# Nanobody designs against sporulation protein YabP

The target is sporulation protein YabP from Bacillales.

Target sequence: MLNRKLMEISGVLNVESFDSEEFLLETECGFLMIRGQNLHIKNLNLEQGLVAIEGLVSETAYIDGNAQSKTKGIFGKLFK

Starting nanobody, numbered sequentially along the chain: EVQLVESGGGLVQAGGSLRLSCVASGIAIKNQNLAWYRQPPGNERDWVATIIGSKIQYADSVKGRFTVSRDNAKNTLYLQMNSLEPEDTATYYCWDLKRKIWGQGTLVTVSS

Predicted complex (target, then binder):
Amino acid sequence: MLNRKLMEISGVLNVESFDSEEFLLETECGFLMIRGQNLHIKNLNLEQGLVAIEGLVSETAYIDGNAQSKTKGIFGKLFK
Amino acid sequence: EVQLVESGGGLVQAGGSLRLSCVASGIAIKNQNLAWYRQPPGNERDWVATIIGSKIQYADSVKGRFTVSRDNAKNTLYLQMNSLEPEDTATYYCWDLKRKIWGQGTLVTVSS
């Protein structure tokens, strides 16, 4: 049984790097790190600033300047 | 000043293969994040594949049939398309992710 989640992220300016366990996205709010397992790009529309990522997400965090683990709760929908 | 120029499109029968080229000028391609998109007649552009560094992702509809590669010496991104189907008919575009630059496109027509 596979437990996959589709995560759509808005405000994305660039995909800096990725692999199956980690994505680094440049967004309007700074650099966003997404960590998990079996991550892959499902769809990419940077003209509209959208990235769809499929996989098991375990962590999201901004890495621009400092680590604020609390922003994870504020960023819970991951649609910006 | 920065340009992407696609070539290699044409008419091919279903089951056939084509190799598309995207030649960059004004930038060195080796560290650039690039993508292939396609626009079927009368439809919006669809994402096909993305290369970021040495890592590549494909849309599900082309996975296993299309292959992206990069030739830094020729400043060229390639799309090798195998097992072509009529639904692959589209104008194919090269895209620079950060600079938001499109090429002019190259038409691929797959006849049944």
């Amino acid at each position: 049984m596979l437990n996959r989640k589709l995560m759509e992220i808005s405000g994305v300016l660039n995909v800096e790097s990725f692999d199956s366990e980690e994505f680094l996205l440049e967004t309007e709010c700074g650099f966003l790190m997404i960590r998990g397992q079996n991550l892959h790009i499902k769809n990419l529309n940077l003209e509209q600033g959208l990235v769809a990522i499929e996989g098991l997400v375990s962590e999201t965090a901004y890495i621009d300047g400092n680590a604020q683990s609390k922003t994870k709760g504020i960023f819970g929908k991951l649609f910006k | 000043e920065v340009q992407l120029v696609e070539s290699g499109g044409g008419l091919v029968q279903a089951g056939g293969s084509l190799r598309l080229s995207c030649v960059a000028s004004g930038i060195a391609i080796k560290n650039q994040n690039l993508a292939w998109y396609r626009q079927p007649p009368g439809n919006e552009r669809d994402w096909v594949a993305t290369i970021i560094g040495s890592k590549i992702q494909y849309a599900d509809s082309v996975k296993g049939r299309f292959t992206v590669s990069r030739d830094n010496a020729k400043n060229t991104l390639y799309l090798q398309m195998n097992s072509l189907e009529p639904e692959d008919t589209a104008t194919y575009y090269c895209w620079d992710l950060k600079r938001k630059i499109w090429g002019q496109g190259t038409l691929v027509t797959v006849s049944s």

All structures and outcomes described here are computed predictions that no experiment has verified.

## N33S

N33S is predicted to improve binding over the starting design. The binder's N33, in CDR1, hydrogen-bonds to the backbone of target V15, whereas the shorter serine makes no lasting contact in this design. Losing that bond does not explain the gain. The mutation is carried forward.

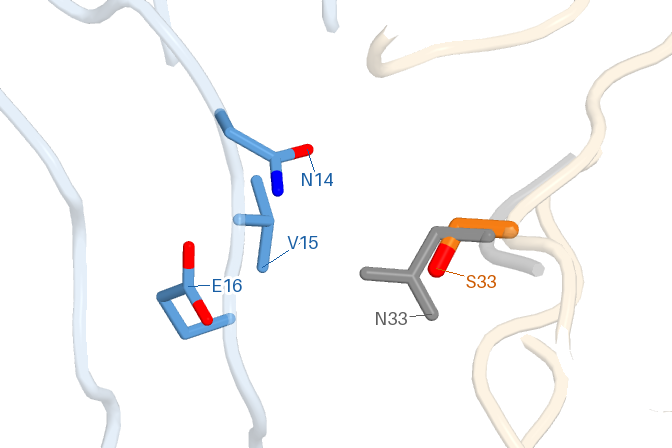
N33S near target N14, V15 and E16, with the old side chain in gray, the new one in orange and target residues in blue. Dashes in these pictures mark polar contacts in a single prediction; the text goes by what most predictions agree on, which may be fewer bonds.

## K55Y/Y58F/K98L

In silico, K55Y/Y58F/K98L greatly underperforms the best design so far. Before mutation, the binder's K55 in CDR2 lies against target F18 and hydrogen-bonds to its backbone, while Y58 (CDR2) and K98 (CDR3) only graze target I41 and N14, respectively. The mutant cannot be placed reliably on the target. Each mutation removes a charge or a hydroxyl, but their effects cannot be separated, and none is kept.

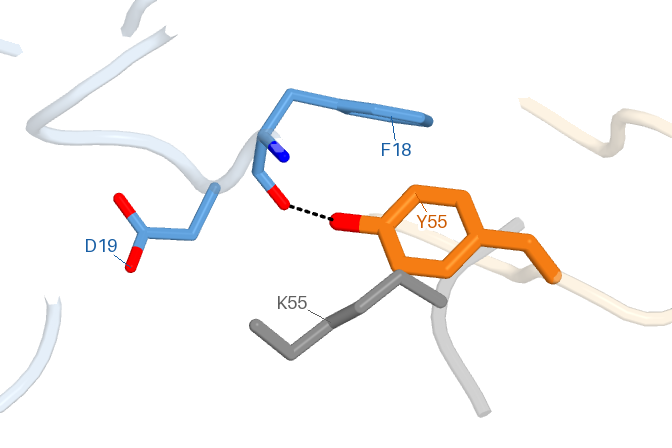
K55Y beside target F18 and D19.

## T50V/K55N/W95I

T50V/K55N/W95I is expected to give a weaker binder. In CDR2, V50 keeps threonine's contact with target L44 and adds F18, while N55 reproduces lysine's interactions with F18. In CDR3, I95 gives up tryptophan's contact with target L46.

Elsewhere, the binder's W102 loses its hydrogen bond to target E47, R45 forms a salt bridge with that glutamate, and K98 settles against target N14. The rearrangement around E47 may be costly, but these mixed changes identify no single cause. The mutations are dropped.

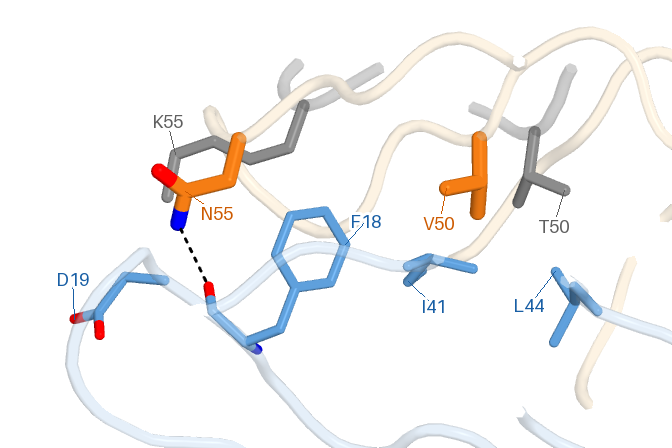
K55N and T50V among target F18, D19, I41 and L44.

## Q57L

Q57L alone is predicted to impair binding severely. The binder's Q57, in CDR2, rests against target F18, H40 and I41 and hydrogen-bonds to the I41 backbone. With leucine, no dependable binding mode emerges. Leucine is similar in size but has no amide, suggesting that this site needs a polar partner for the target backbone as well as a close fit. Q57 stays.

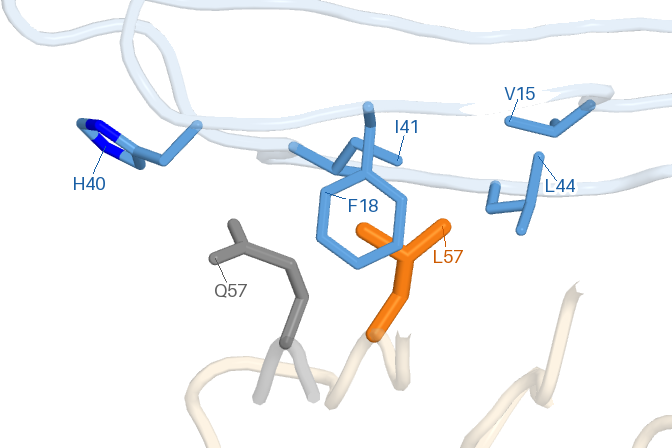
Q57L with target V15, F18, H40, I41 and L44.

## S33L/I52Y/L97A

A much weaker binder is expected from S33L/I52Y/L97A. In the best design so far, S33 is free of persistent contacts, I52 in CDR2 sits against target V15 and F18, and L97 in CDR3 meets target L46. The mutant's position on the target is uncertain. Tyrosine may crowd the first hydrophobic patch and alanine may leave the second uncovered, though neither is tested alone. All three mutations are discarded.

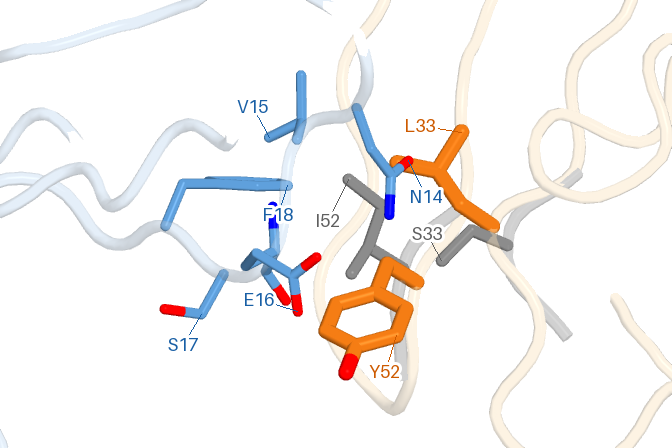
I52Y and S33L, laid onto the earlier design's pose, near target N14 through F18.

## K30A/G53R/K55Q

K30A/G53R/K55Q outperforms the best design so far in silico. Glycine at CDR2 position 53 makes no sustained contact, whereas arginine hydrogen-bonds to the backbone of target E16 and lies along S17. The binder's Q55 stays against target F18 but lacks lysine's backbone hydrogen bond, and CDR1 position 30 remains off the interface.

Arginine's long reach and hydrogen-bond donors make it a plausible source of the gain, although this design does not isolate it. All three mutations are carried forward.

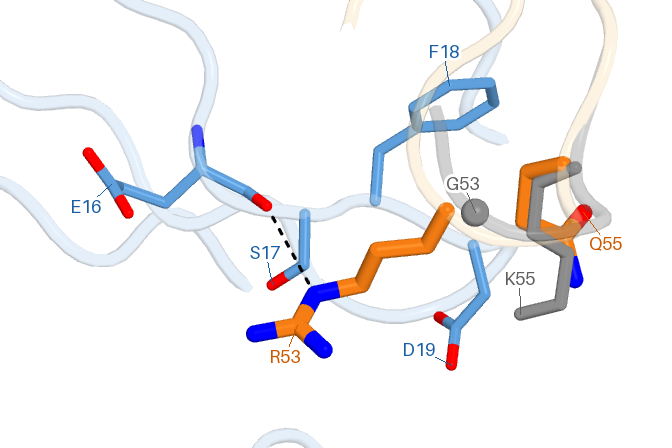
K55Q and G53R alongside target E16, S17, F18 and D19.

## I52S/L97I/K98R

The combination I52S/L97I/K98R is predicted to impair binding greatly. It alters the binder residues that cover target V15 and F18 (I52), contact L46 (L97) and brush N14 (K98), and it yields no reliable complex. Serine offers little hydrophobic surface, and isoleucine branches closer to the backbone than leucine does, so either could loosen the fit. The cause is unresolved, and the set is dropped.

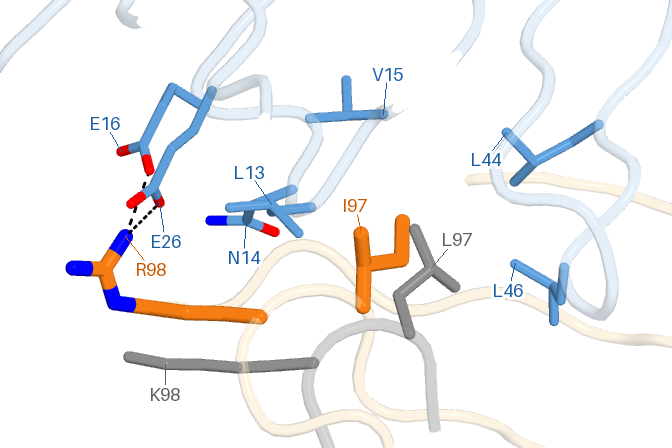
L97I and K98R with target L13 through E16, E26, L44 and L46.

## I56T/Y58V/W95N

I56T/Y58V/W95N is expected to make a stronger binder. The mutated sites themselves do little to explain this: in CDR2, position 56 still only skims target F18 and position 58 stays clear of the target, while N95 loses tryptophan's contact with target E47.

Elsewhere, the binder's S33 gains a hydrogen bond to the target V15 backbone, R53 reaches target F79, and K98 comes to rest on target N14, although K100 loses its bond to the target L13 backbone. The smaller side chains may let the loops settle more favorably. The three mutations are retained together.

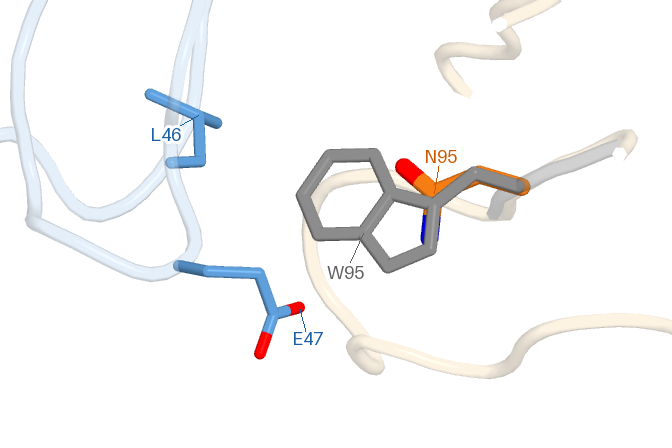
W95N near target L46 and E47.

## T50M/I52R/K98R

T50M/I52R/K98R underperforms by a wide margin in silico. The binder's M50 trades target L44 for V15, F18 and I41. R52 keeps F18 but leaves V15, forming a salt bridge and a backbone hydrogen bond with target E16. R98 preserves lysine's contact with target N14 and its salt bridge with E26.

Although the binder's Q55 gains a bond to the target F18 backbone, R53 loses its bond to E16, and framework W47 loses target K42 and N43. The longer side chains at 50 and 52 may gain contacts by displacing more useful ones. None of the mutations is kept.

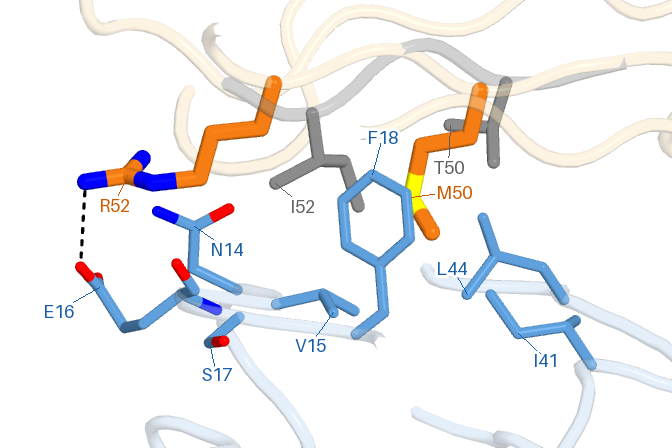
I52R and T50M with target N14 through F18, I41 and L44.

## R53T

With R53T, predicted binding is greatly impaired. The binder's arginine hydrogen-bonds to the target E16 backbone and contacts S17 and F79, while threonine makes only a glancing contact with E16. Threonine is polar but probably too short to span these residues. This single mutation supports a real contribution from R53, which is retained.

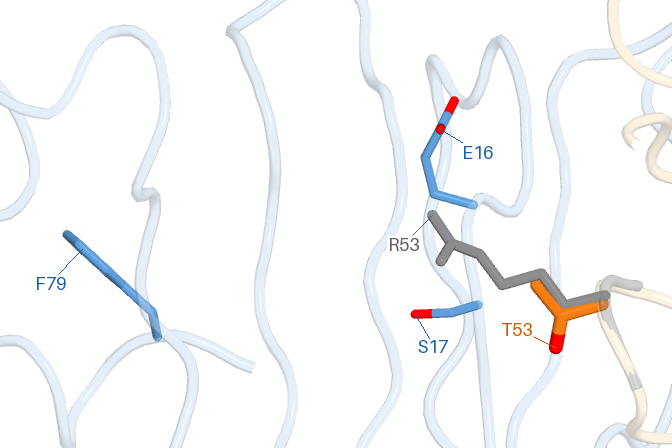
R53T facing target E16, S17 and F79.

## R53I

R53I also gives a far weaker expected binder than the best design so far. Isoleucine holds none of arginine's contacts with target E16, S17 and F79. Its side chain is shorter and cannot donate a hydrogen bond, so hydrophobic bulk appears to be no substitute for reach and a polar tip. Arginine stays.

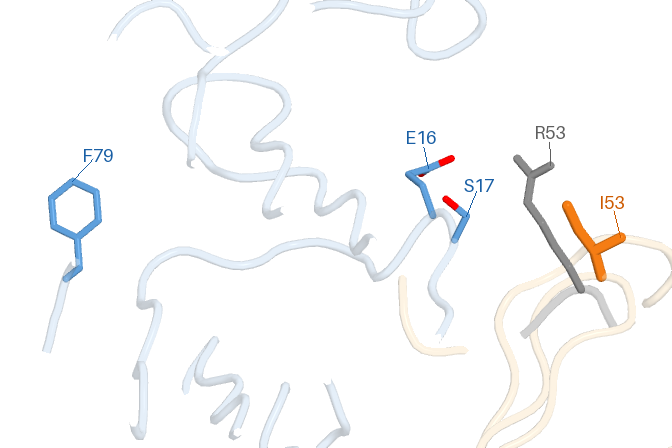
R53I next to target E16, S17 and F79.

## R53S/Q55Y/N95D

In silico, R53S/Q55Y/N95D heavily underperforms. It shortens the binder side chain that reaches target E16, S17 and F79, puts a ring where Q55 meets target F18, and adds negative charge at the non-contacting position 95. The resulting complex is too uncertain to interpret. Losing arginine could be sufficient, given the single mutations at 53, but the other changes may contribute. The set is discarded.

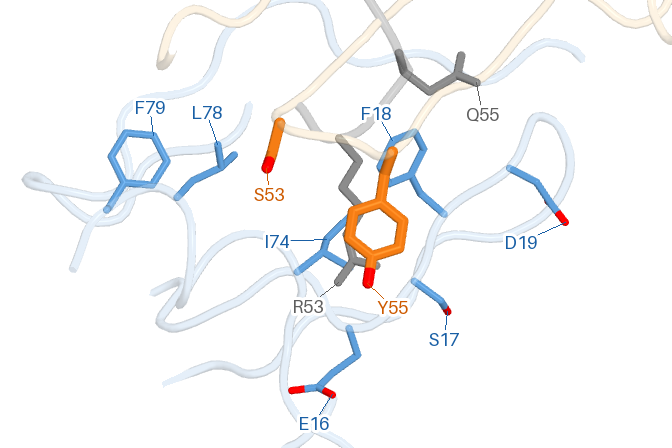
R53S and Q55Y with target E16 through D19, I74, L78 and F79.

## R53Y/T56M/Q57W

R53Y/T56M/Q57W is predicted to impair binding sharply. Bulky rings replace the binder's R53 and Q57, which hydrogen-bond to the backbone of target E16 and I41, respectively, and methionine replaces T56 at the fringe of target F18. The model finds no convincing placement. The rings probably cannot reproduce the geometry of those flexible polar side chains, and the mutations are dropped.

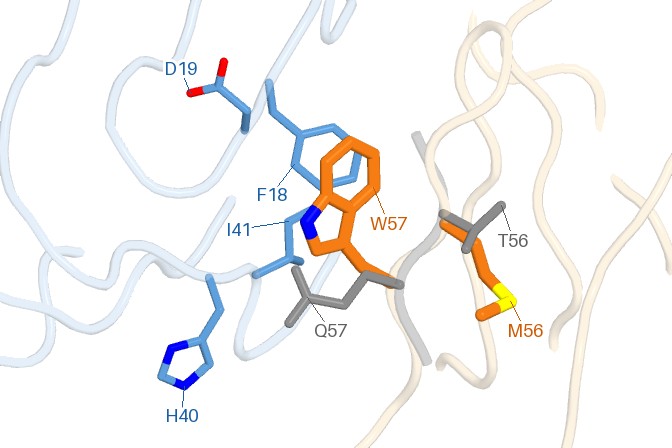
Q57W and T56M, laid onto the earlier design's pose, near target F18, D19, H40 and I41.

## R53G/Q55R/V58Y

R53G/Q55R/V58Y is expected to be a much weaker binder. The binder's G53 forfeits the contacts with target E16, S17 and F79. R55 keeps target F18 and extends to D19, and Y58 lightly touches target I41. An arginine two positions along does not appear to replace the one at 53, since it meets different target residues. The best design so far is unchanged.

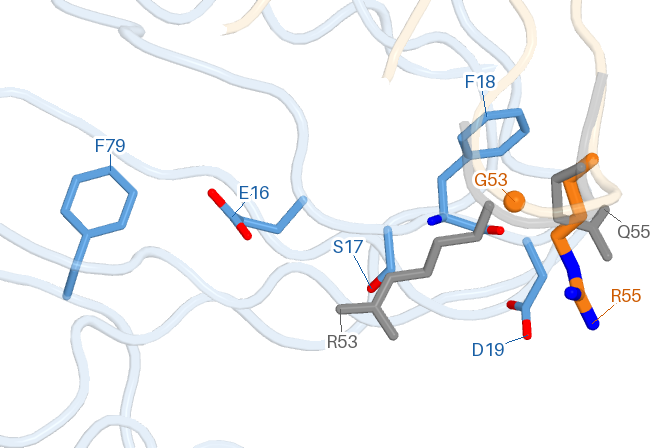
R53G and Q55R beside target E16 through D19 and F79.

## L97Y

On its own, L97Y is predicted to impair binding greatly. The binder's leucine sits against target L44 and L46. Tyrosine keeps L46 but leaves L44, reaching target V12, L13 and N14 and hydrogen-bonding to the V12 backbone. The binder's R53 also loses target F79. The ring may shift the binder away from a better fit, so that broader contact brings no benefit. L97 is kept.

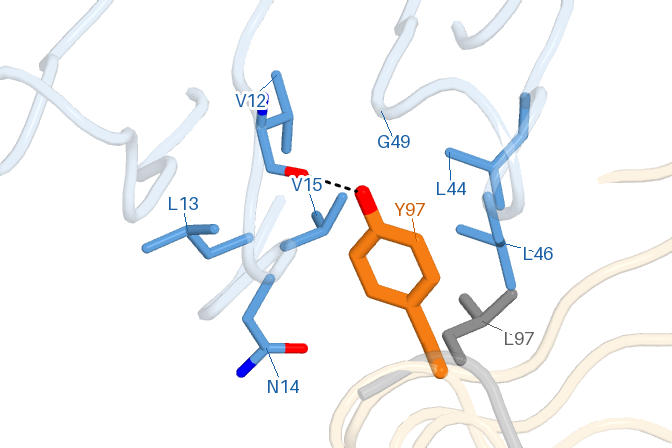
L97Y among target V12 through V15, L44, L46 and G49.

## T50D/L97Q/K98Q

T50D/L97Q/K98Q markedly underperforms in silico. The binder's T50 contacts target L44, L97 covers target L44 and L46, and K98 lies against target N14 while forming a salt bridge with E26. The mutant has no well-defined position on the target. Charged or polar groups beside the target leucines and removal of the lysine's charge are all plausible liabilities. The mutations are not adopted.

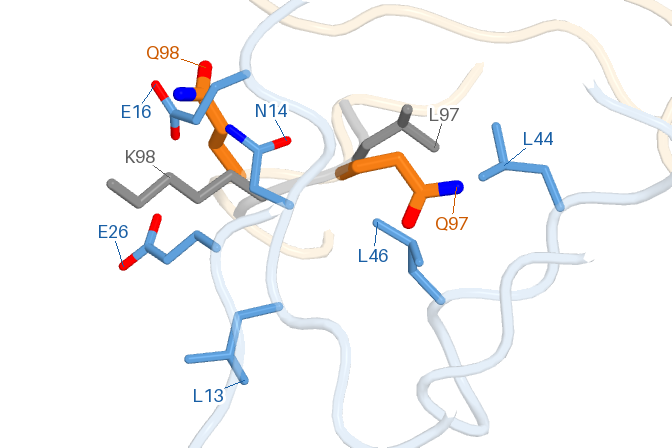
L97Q and K98Q, laid onto the earlier design's pose, with target L13, N14, E16, E26, L44 and L46.

## S33A/T56I/L97Y

A far weaker binder is predicted for S33A/T56I/L97Y. Alanine removes the hydroxyl from the binder's S33, which bonds to the target V15 backbone. Isoleucine returns to position 56 at the edge of target F18, and tyrosine again replaces the leucine facing target L44 and L46. No reliable complex forms in the model. L97Y is unfavorable alone and could account for much of the loss. The set is dropped.

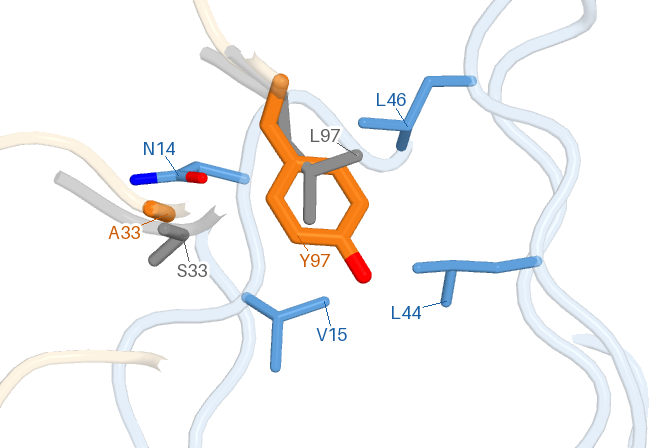
L97Y and S33A near target N14, V15, L44 and L46.

## The overall best design

The best design carries K30A/N33S/G53R/K55Q/I56T/Y58V/W95N. It greatly outperforms the starting nanobody in silico, and its interface is predicted with moderate confidence.

Final sequence: EVQLVESGGGLVQAGGSLRLSCVASGIAIANQSLAWYRQPPGNERDWVATIIRSQTQVADSVKGRFTVSRDNAKNTLYLQMNSLEPEDTATYYCNDLKRKIWGQGTLVTVSS

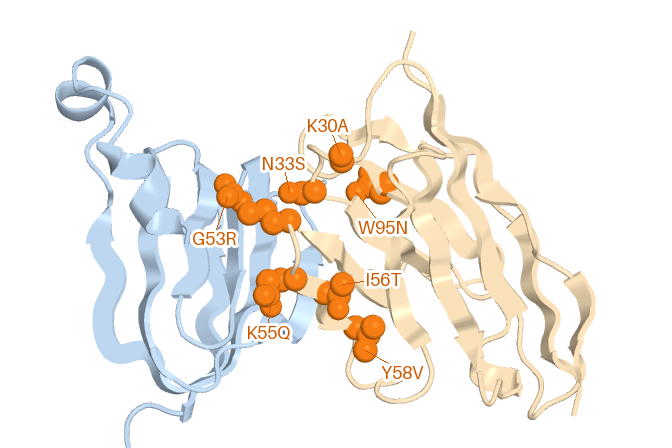
The whole final complex, with the target in pale blue, the binder in pale orange and side chains that differ from the start as orange spheres.

## What the predictions favor against YabP

The predictions favor long polar side chains that reach the backbone of the target's strands: binder R53 at target E16, with further contact at S17 and F79, and binder Q57 at target I41. Along with these, single mutations support leucine at binder position 97, against target L44 and L46, and serine over asparagine at 33, near target V15.

Evidence from combined mutations is less direct. It favors compact side chains at binder T50 and I52, facing target L44, V15 and F18, and is consistent with a positive charge at binder 98, opposite target E26. Smaller residues are accommodated at binder 56, 58 and 95. The unmutated binder residues Y37, W47, D60, K100 and W102 complete the interface along target I41 through E47, including a salt bridge from D60 to target K42.

The predictions argue against shortening R53, making position 57 hydrophobic or placing tyrosine at 97. More tentatively, they disfavor long or charged side chains at 50 and 52. New contacts do not appear to help when they displace those that hold the binder in place.